The target is a MoaD/ThiS family protein from Thermocrinis, possibly one domain of it.

Target, whose residues carry no prefix: MRLNLHYRGKLIHLDIDKEEITVRDILNKLNLSRDYAFVIVNGEIAEEHQVVSAQDDIKVINAISGG

Starting antibody, heavy chain (H:) and light chain (L:), each numbered straight through: VH: QVQLQESGPGLVKPSETLSLTCAVSGYSISSGFLLGWIRQPPGKGLEWIGSIIEIEATSYNPSLKSRVTISVDTSKNQFSLKLSSVTAADTAVYYCAGGRLSEIHKLNWGQGTLVTVSS VL: QSVLTQPPSVSAAPGQKVTISCSGSSSNMGDYSVSWYQQLPGTAPKKLIYDNNQRLSGIPDRFSGSKSGTSATLGITGLQTGDEADYYCGTQRNPAREVFGGGTKLEIK

A model of the two together, with the target as the first chain:
């Protein structure tokens, strides 16, 4: 499945070879940790196991530990 | 130093809306800030109510979600909590806690404010 | 109600060591990161430990955290009377959501 999502102020495309795609799958594809990244689905911060669809409005924010 | 301070009425009547404000000093929240609301009934444990981030994305405790609204006013550098239809079970010390997105593991807490729900 | 289980209380003498457990299930603890908080009487909670075993700056190394499977532990060595407090674990579901344990009262006797 191809997902379109906003990341770093840009629309990006992710191809994930699964029938059921979760927030965890998005984080893994982007190499992000759930401890330091927000996945926002339709205006709500999503839990890792939440299932997403190609019709969802998806945004990803990396809360960079810049120290 | 980032500092948080709760304000609002200490007494709310049953069925009314509890309304609190968290003022942030030492940092502009429009530059990226995560804020959460936590409550603690007297003599009881901590309960996360909900959180909000800079783009006004929210997350709410499922047991409270139908009654809770968290919002932000960047011009005042403040967040708010509204909890509708309160009962005596909502009597608690209410804390705001949060931090810069760049220091997400570091958490700043307000001093807490007791809200009593009583007729 | 809390989904993470902590003993209601523990007690120890000054200078001794104590451990405080935090237990969950695969779904509510699993591989989530654990934080630990100290709440001194009449004060707001203070974060001690994040990411299972990382101390925040200024926290003495006599406070330690560990996690194995669905169980986490806060260890406190060299107990001082000032350590008498309530201690909470929390699992971080995402950066914005935390689920707390029921809390453990540490009494120094």
């Amino acid at each position: 499945m191809r997902l379109n999502l906003h990341y770093r102020g840009k629309l990006i495309h992710l191809d994930i070879d699964k029938e059921e795609i979760t927030v965890r799958d998005i984080l893994n594809k982007l190499n992000l940790s759930r401890d330091y990244a927000f996945v926002i689905v339709n205006g709500e911060i999503a839990e890792e196991h939440q299932v997403v669809s190609a019709q969802d409005d998806i945004k990803v924010i990396n809360a960079i530990s810049g120290g | 130093q980032v500092q948080l301070q709760e304000s609002g009425p200490g007494l709310v009547k049953p069925s009314e809306t509890l309304s609190l404000t968290c003022a942030v000093s030492g940092y502009s929240i429009s530059s990226g800030f995560l804020l959460g609301w936590i409550r603690q009934p007297p003599g009881k444990g901590l309960e996360w109510i909900g959180s909000i981030i800079e783009i006004e994305a929210t997350s709410y405790n499922p047991s409270l979600k139908s009654r809770v609204t968290i919002s932000v006013d960047t011009s005042k550098n403040q967040f708010s909590l509204k909890l509708s239809s309160v009962t005596a079970a909502d009597t608690a010390v209410y804390y705001c806690a949060g931090g810069r997105l760049s220091e997400i593991h570091k958490l700043n807490w307000g001093q807490g404010t007791l809200v009593t729900v009583s007729s | 109600q809390s989904v993470l289980t902590q003993p209601p209380s523990v007690s120890a003498a000054p200078g001794q060591k104590v451990t405080i457990s935090c237990s969950g299930s695969s779904s509510n603890m699993g591989d989530y990161s654990v934080s630990w908080y100290q709440q001194l009487p009449g004060t707001a909670p203070k974060k001690l430990i994040y990411d299972n075993n990382q101390r925040l700056s200024g926290i003495p190394d006599r406070f330690s955290g560990s996690k194995s499977g669905t169980s986490a532990t806060l260890g406190i060595t060299g107990l001082q009377t000032g350590d008498e407090a309530d201690y909470y674990c929390g699992t971080q579901r995402n950066p914005a959501r935390e689920v707390f344990g029921g809390g453990t009262k540490l009494e120094i006797k």

Everything below is computed, structures and outcomes alike: a model's judgement of the interface, not a laboratory assay, decides each result.

## L:D31Y with L:Y50E

The first candidate changes L:D31 in CDR-L1 and L:Y50 in the light-chain framework. Predicted binding to the target after these edits is greatly reduced, so the starting design remains the baseline. There, L:D31 forms salt bridges with the target's R24 and R34, and its backbone hydrogen-bonds to R34, though it also sits near the like-charged E48. L:Y50 only grazes Y36. The model finds no reliable placement for the candidate, so its new contacts can't be read. One likely factor is that tyrosine has no negative charge to offer the two arginines; the share due to L:Y50E is unknown.

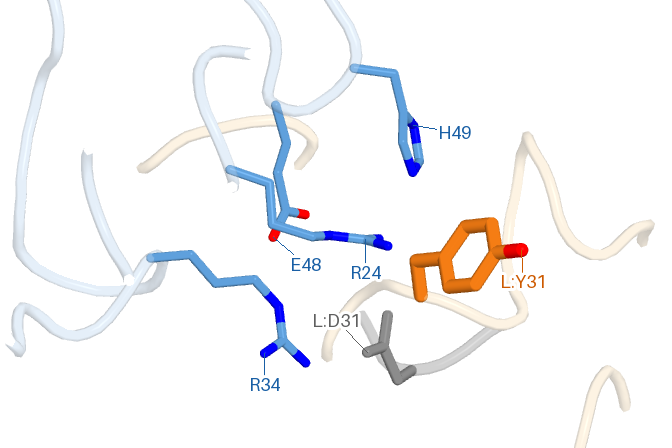
Close-up of L:D31Y near R24, R34, E48 and H49, with the old side chain gray, the new one orange and the target's residues blue. Each close-up shows one of several predicted models, with close polar atoms joined by dashes; a bond that most other predictions lack is treated as absent in the text.

## H:L101I, L:S33T and L:N94Y

This candidate combines edits in CDR-H3, CDR-L1 and CDR-L3. Its grip on the target is predicted to be much looser, and the baseline stays put. H:101 moves from F38 to A63. L:S33 gives up its hydrogen bond to D35, and threonine finds no lasting partner. L:N94, which lightly touches several residues from R34 to E47, becomes a tyrosine lying against F38. Nearby, L:Y32 loses R34 and L:R93 loses its salt bridge with E47. The bulk of the new tyrosine may disturb these neighbors, but the three edits can't be separated.

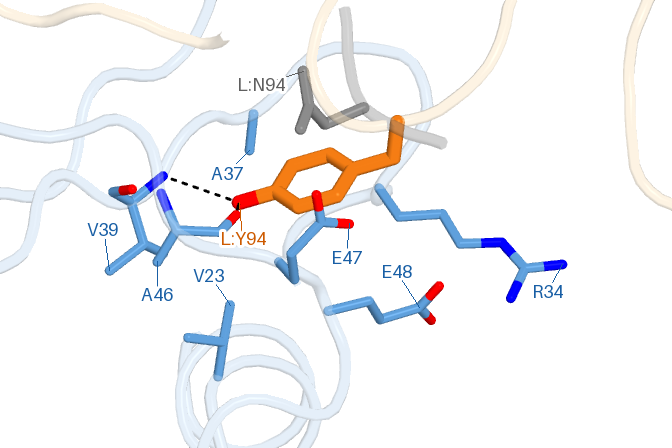
Close-up of L:N94Y with V23, R34, A37, V39, A46, E47 and E48.

## H:F33Y with H:L101I

Here H:L101I returns, now beside H:F33Y in CDR-H1. Scored against the target, the pair is predicted to gain affinity, and both edits carry forward into a new baseline. H:33 has no steady target contact before or after. H:I101 this time stays against F38, as the leucine did. The visible gains are elsewhere: H:I53 now also reaches I40, and H:H105 hydrogen-bonds to Y36. Those added contacts may explain the gain, but nothing shows which edit brings them.

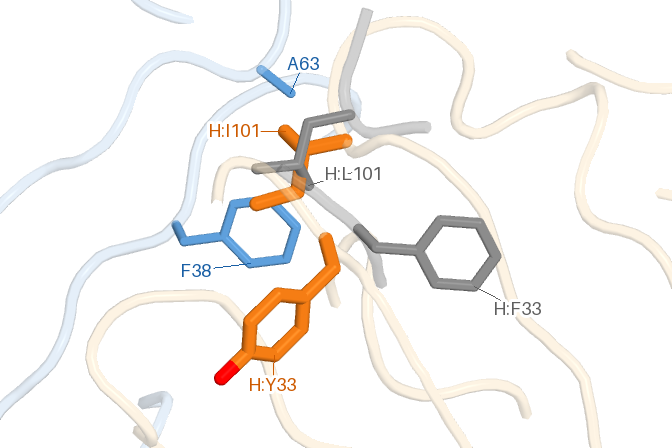
Close-up of H:L101I and H:F33Y with F38 and A63.

## L:R93W

This single edit is in CDR-L3. Predicted binding to the target is about the same, so the baseline keeps its arginine. L:R93 both rests against E47 and forms a salt bridge with it. Tryptophan loses the charge pairing but still covers E47. Its broad surface perhaps makes up for the lost charge.

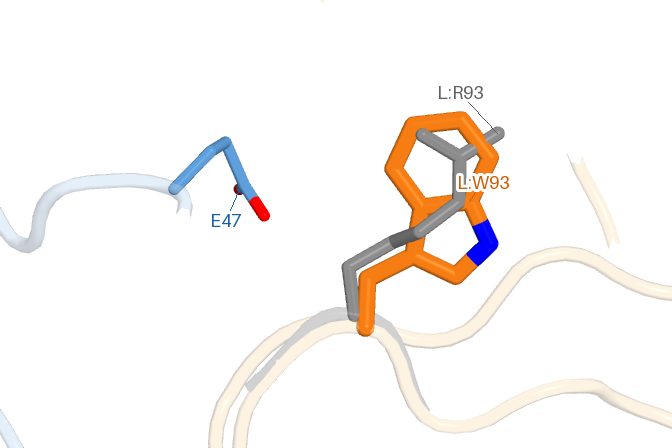
Close-up of L:R93W with E47.

## L:P95K

Also in CDR-L3, this edit swaps a compact nonpolar residue for a long, charged one. The binder's predicted grip on the target is loosened severely, and proline stays in the baseline. L:P95 nestles against R34, D35, Y36, A37 and F38. Lysine keeps only D35 and F38 from that group, adding a hydrogen bond to the backbone of R34. Farther off, H:I55 loses I40, H:T58 loses a backbone hydrogen bond with G43, and L:Y32 loses R34. A charged side chain is probably a poor substitute for proline's nonpolar surface here, even with a new hydrogen bond.

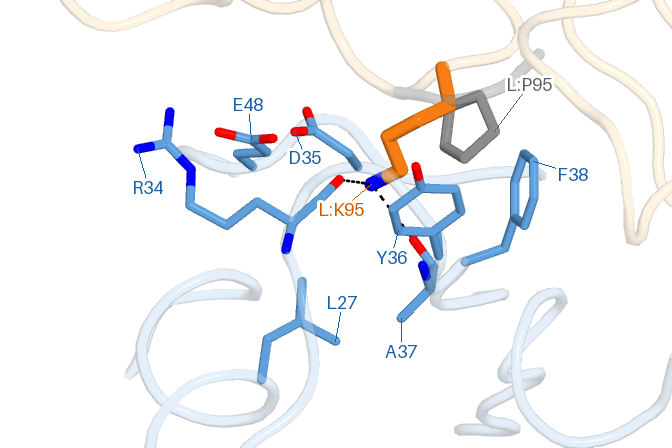
Close-up of L:P95K with L27, R34, D35, Y36, A37, F38 and E48.

## H:I53T

H:I53 lies in CDR-H2. Replacing it with threonine is predicted to cost affinity, so the baseline is unchanged. Isoleucine touches F38, I40 and I45; threonine keeps only F38. H:E54 and H:I55 also lose their contacts with I61 and I40. H:H105 trades its hydrogen bond to Y36 for one to the backbone of D35, which doesn't rescue the candidate. Threonine is smaller and more polar, which likely suits this nonpolar patch less well.

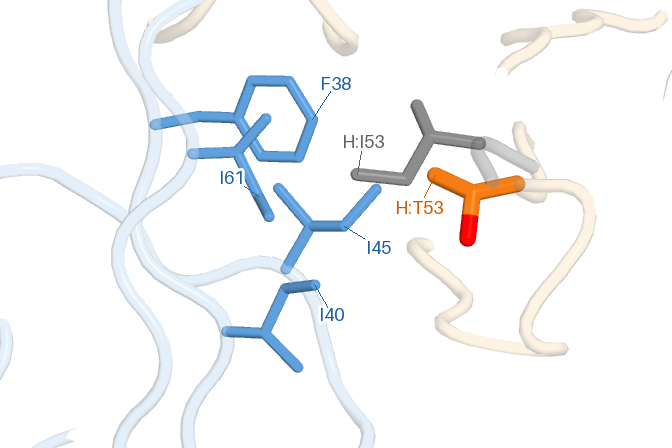
Close-up of H:I53T with F38, I40, I45 and I61.

## L:P95D

The proline of CDR-L3 is edited again, this time to aspartate. Binding to the target is predicted to be reduced, and L:P95 stays. Aspartate leaves all five of proline's partners and settles by I45 and E47. L:R97 loses both its packing and its salt bridge with E47, while H:H105 gains a hydrogen bond to the backbone of D35. Aspartate next to E47 puts two negative charges close together, a plausible penalty on top of the lost nonpolar contact.

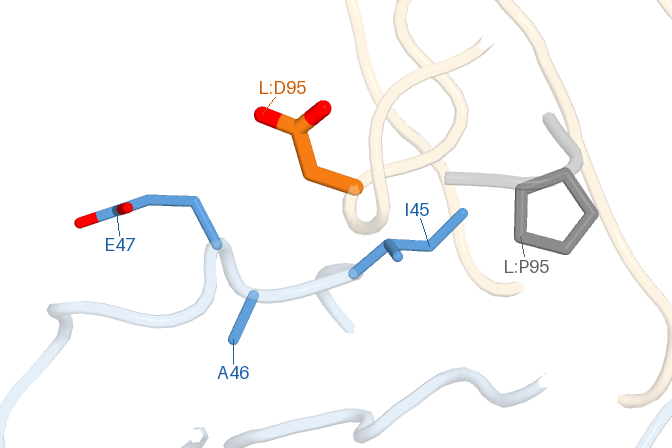
Close-up of L:P95D with I45, A46 and E47, the old binder laid onto the new pose.

## H:I53T, L:Y32P and L:D51E

This candidate brings back H:I53T and adds edits in CDR-L1 and CDR-L2. Its grip on the target is predicted to loosen, and none of the three is kept. H:T53 holds F38 and I45 but again misses I40. L:P32 still covers R34, as tyrosine did. L:E51 keeps the hydrogen bond to Y36 and adds contact with it, yet remains a negative charge near D35. The loss of nonpolar surface at H:53 is a likely contributor, though the others can't be cleared.

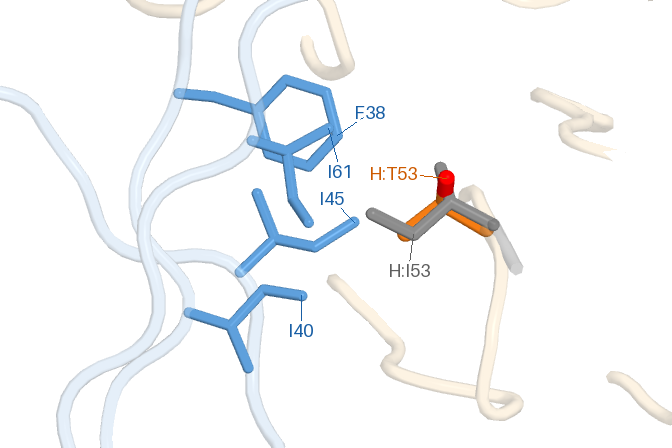
Close-up of H:I53T with F38, I40, I45 and I61.

## H:I55F

This edit enlarges a nonpolar side chain in CDR-H2. Scored against the target, it is predicted to gain affinity, and H:F55 joins the baseline. Isoleucine sits on I40 and I61; phenylalanine keeps I61 and exchanges I40 for K59. L:P95 loses Y36 and A37. The larger aromatic ring may simply cover this edge better, K59 included.

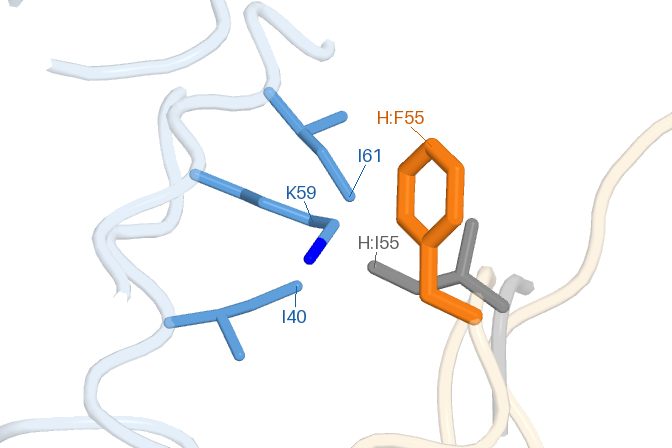
Close-up of H:I55F with I40, K59 and I61.

## L:Q92R

L:Q92, in CDR-L3, has no steady target contact. Predicted binding after the edit to arginine is reduced, so glutamine stays in the baseline. The arginine makes only slight contact with D35, despite their opposite charges. L:P95 regains Y36 and A37, while L:R97 no longer rests against E47. These mixed changes don't clearly explain the result.

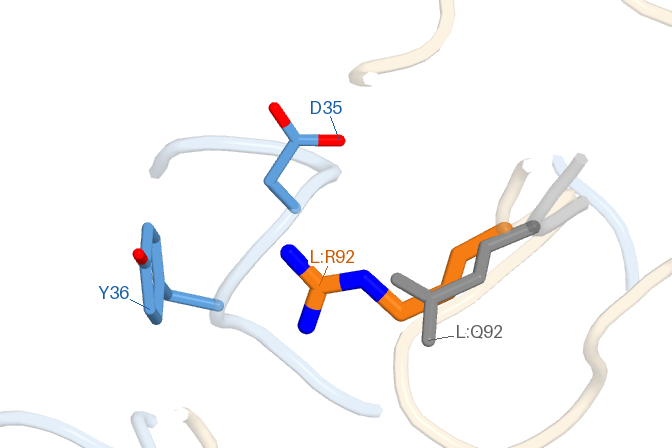
Close-up of L:Q92R with D35 and Y36.

## H:F55E with L:S33Y

One edit puts a negative charge in CDR-H2; the other enlarges a CDR-L1 side chain. Together they are predicted to loosen the binder's grip badly, and the baseline holds. H:E55 forms a salt bridge with K59 but gives up I61. L:Y33 lies against D35 without the hydrogen bond that serine makes. L:D31 also loses its salt bridge with R34, and L:Y32 its contact there. The new charge pair evidently doesn't offset the combined losses, whose individual weights are unknown.

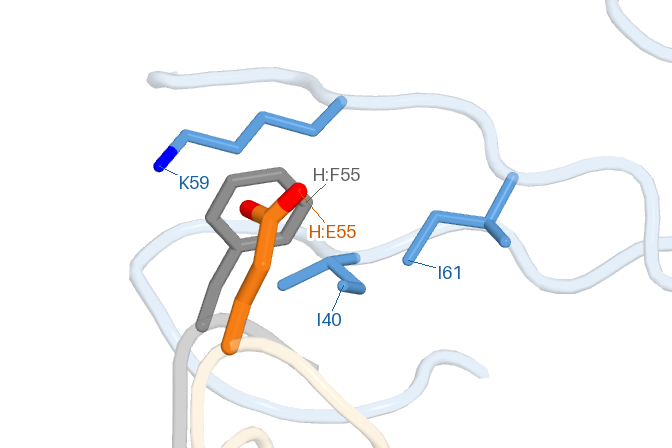
Close-up of H:F55E with I40, K59 and I61.

## H:I53V, H:F55I and H:I101L

This candidate trims H:53 and returns H:55 and H:101 to their starting residues. It is predicted to lose affinity, so the baseline keeps all three of its own residues. H:V53 retains F38 and I45 but not I40. H:I55 regains I40 and gives up K59. H:L101 touches A63 as well as F38. Less nonpolar surface at H:53 and H:55 is a reasonable suspect, but the edits arrive together.

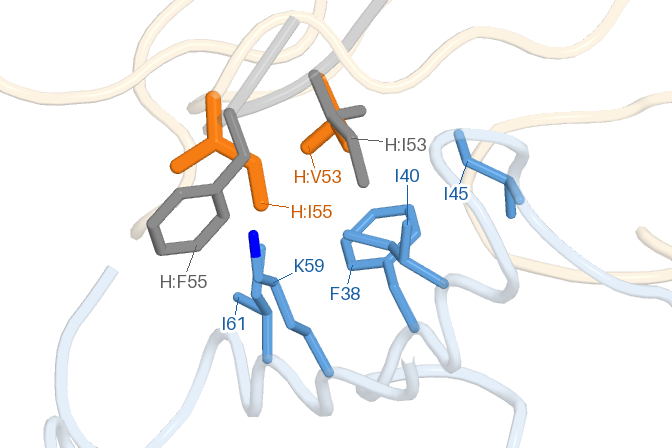
Close-up of H:I53V and H:F55I with F38, I40, I45, K59 and I61.

## H:S59A, H:I104L and L:D51Y

These edits fall in CDR-H2, CDR-H3 and CDR-L2. Predicted binding to the target is improved, and all three enter the baseline. H:A59 keeps serine's contact with I45. H:L104 has only light contact where isoleucine pressed on Y36 and F38. L:D51 sits near the like-charged D35 while hydrogen-bonding to Y36; tyrosine instead lies against D35 and hydrogen-bonds to its backbone. H:F55 also gains I40. Removing the negative charge beside D35 probably helps, though no candidate tests it alone.

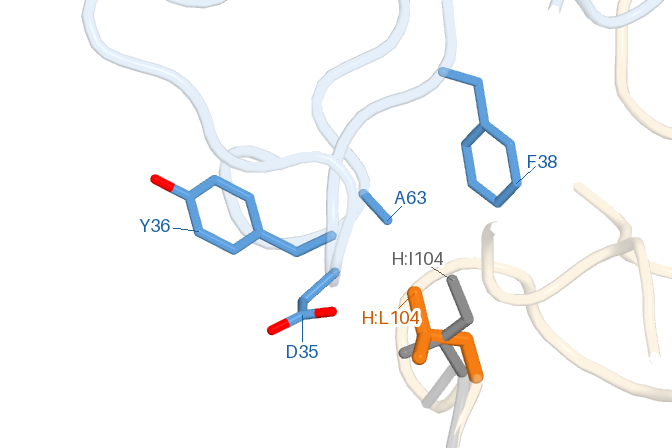
Close-up of H:I104L with D35, Y36, F38 and A63.

## H:E54A with H:A59L

Both edits are in CDR-H2, one shortening a side chain and the other lengthening one. The binder's predicted grip is loosened sharply, so neither is adopted. H:E54 rests on I61, but alanine hardly reaches it. H:L59 keeps I45. H:F55 loses I40 and L:R93 loses its salt bridge with E47, outweighing new contacts with A63 from H:I101 and H:L104. Alanine's small size likely explains the weaker contact at I61; the blame for the overall loss stays shared.

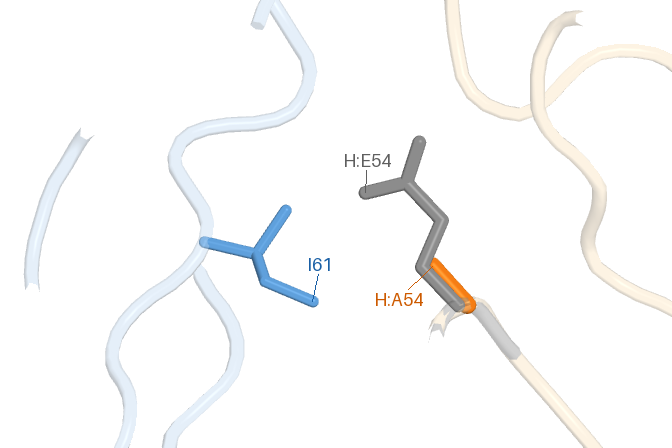
Close-up of H:E54A with I61.

## H:T58P

H:T58, in CDR-H2, meets the target through backbone-to-backbone hydrogen bonds with G43 and I45. Scored against the target, the proline edit is predicted to cause a large loss in affinity, and threonine stays in the baseline. The model gives no dependable placement, so the new contacts are unknown. Proline lacks the backbone N–H that other residues have, which may prevent this pairing.

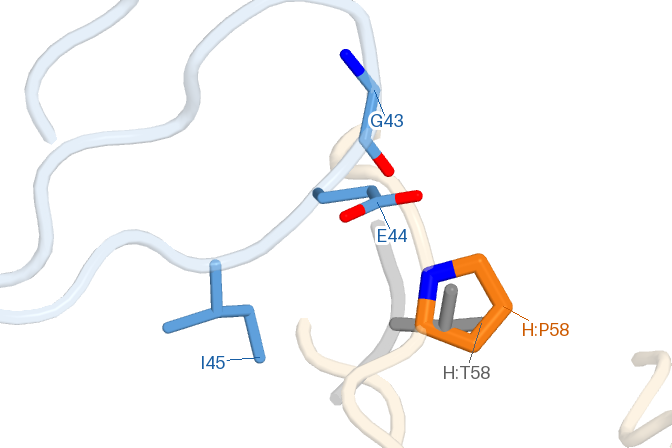
Close-up of H:T58P with G43, E44 and I45, the variant laid onto the earlier design's pose.

## L:D31P with L:R97M

This candidate removes a charge from CDR-L1 and another from CDR-L3. Predicted binding is reduced, and the baseline retains both charged residues. L:P31 keeps the backbone hydrogen bond to R34 but not the salt bridge. L:M97 still touches E47 and adds I45, but its own salt bridge is gone too. Losing two charge pairs is a plausible cause, with the split between them unresolved.

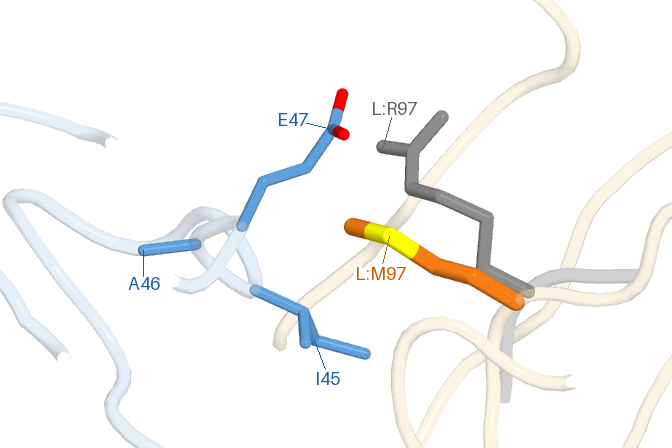
Close-up of L:R97M with I45, A46 and E47.

## The overall best

The last baseline is the best design overall, with H:F33Y, H:I55F, H:S59A, H:L101I, H:I104L and L:D51Y. Its predicted improvement over the start is large, and its modelled interface is confident.

Final antibody, heavy and light chains: VH: QVQLQESGPGLVKPSETLSLTCAVSGYSISSGYLLGWIRQPPGKGLEWIGSIIEFEATAYNPSLKSRVTISVDTSKNQFSLKLSSVTAADTAVYYCAGGRISELHKLNWGQGTLVTVSS VL: QSVLTQPPSVSAAPGQKVTISCSGSSSNMGDYSVSWYQQLPGTAPKKLIYYNNQRLSGIPDRFSGSKSGTSATLGITGLQTGDEADYYCGTQRNPAREVFGGGTKLEIK

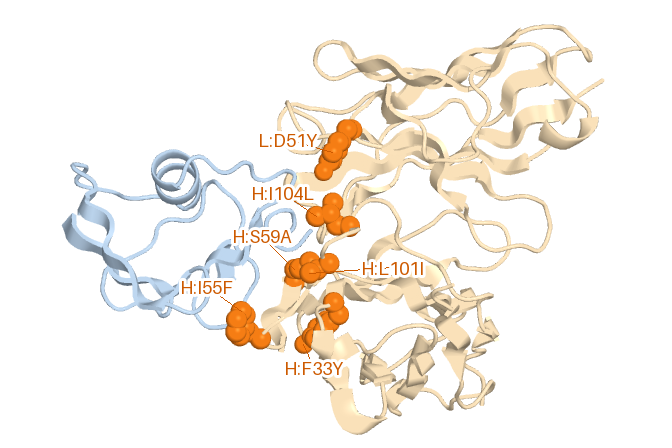
The whole final complex, with the target pale blue, the binder pale orange and the side chains that differ from the start shown as orange spheres.

## What this target wants from a binder

The predictions favor a nonpolar center facing F38, I40, I45 and I61. At H:53 they favor isoleucine: threonine is worse alone, and both threonine and valine lose I40. At H:55 they favor phenylalanine over isoleucine; glutamate fares badly in company, even while pairing with K59. L:P95 should stay nonpolar, since lysine and aspartate both do worse. H:I101 against F38 is compatible with the best design, but its own effect is never isolated.

Around that center, the predictions favor matching charges: L:D31 with R34, L:R97 with E47 and, untested by any edit, H:K65 with E44. Support for the first two comes only from combined edits. L:R93 is more forgiving, as tryptophan does about as well. Near D35, the L:S33 hydrogen bond and an uncharged L:Y51 look favorable, again without isolated tests.

H:T58 should keep its backbone free to pair with G43 and I45, so proline is best avoided there. More broadly, a new charge or hydrogen bond is a poor trade for lost nonpolar contact, as L:P95K suggests.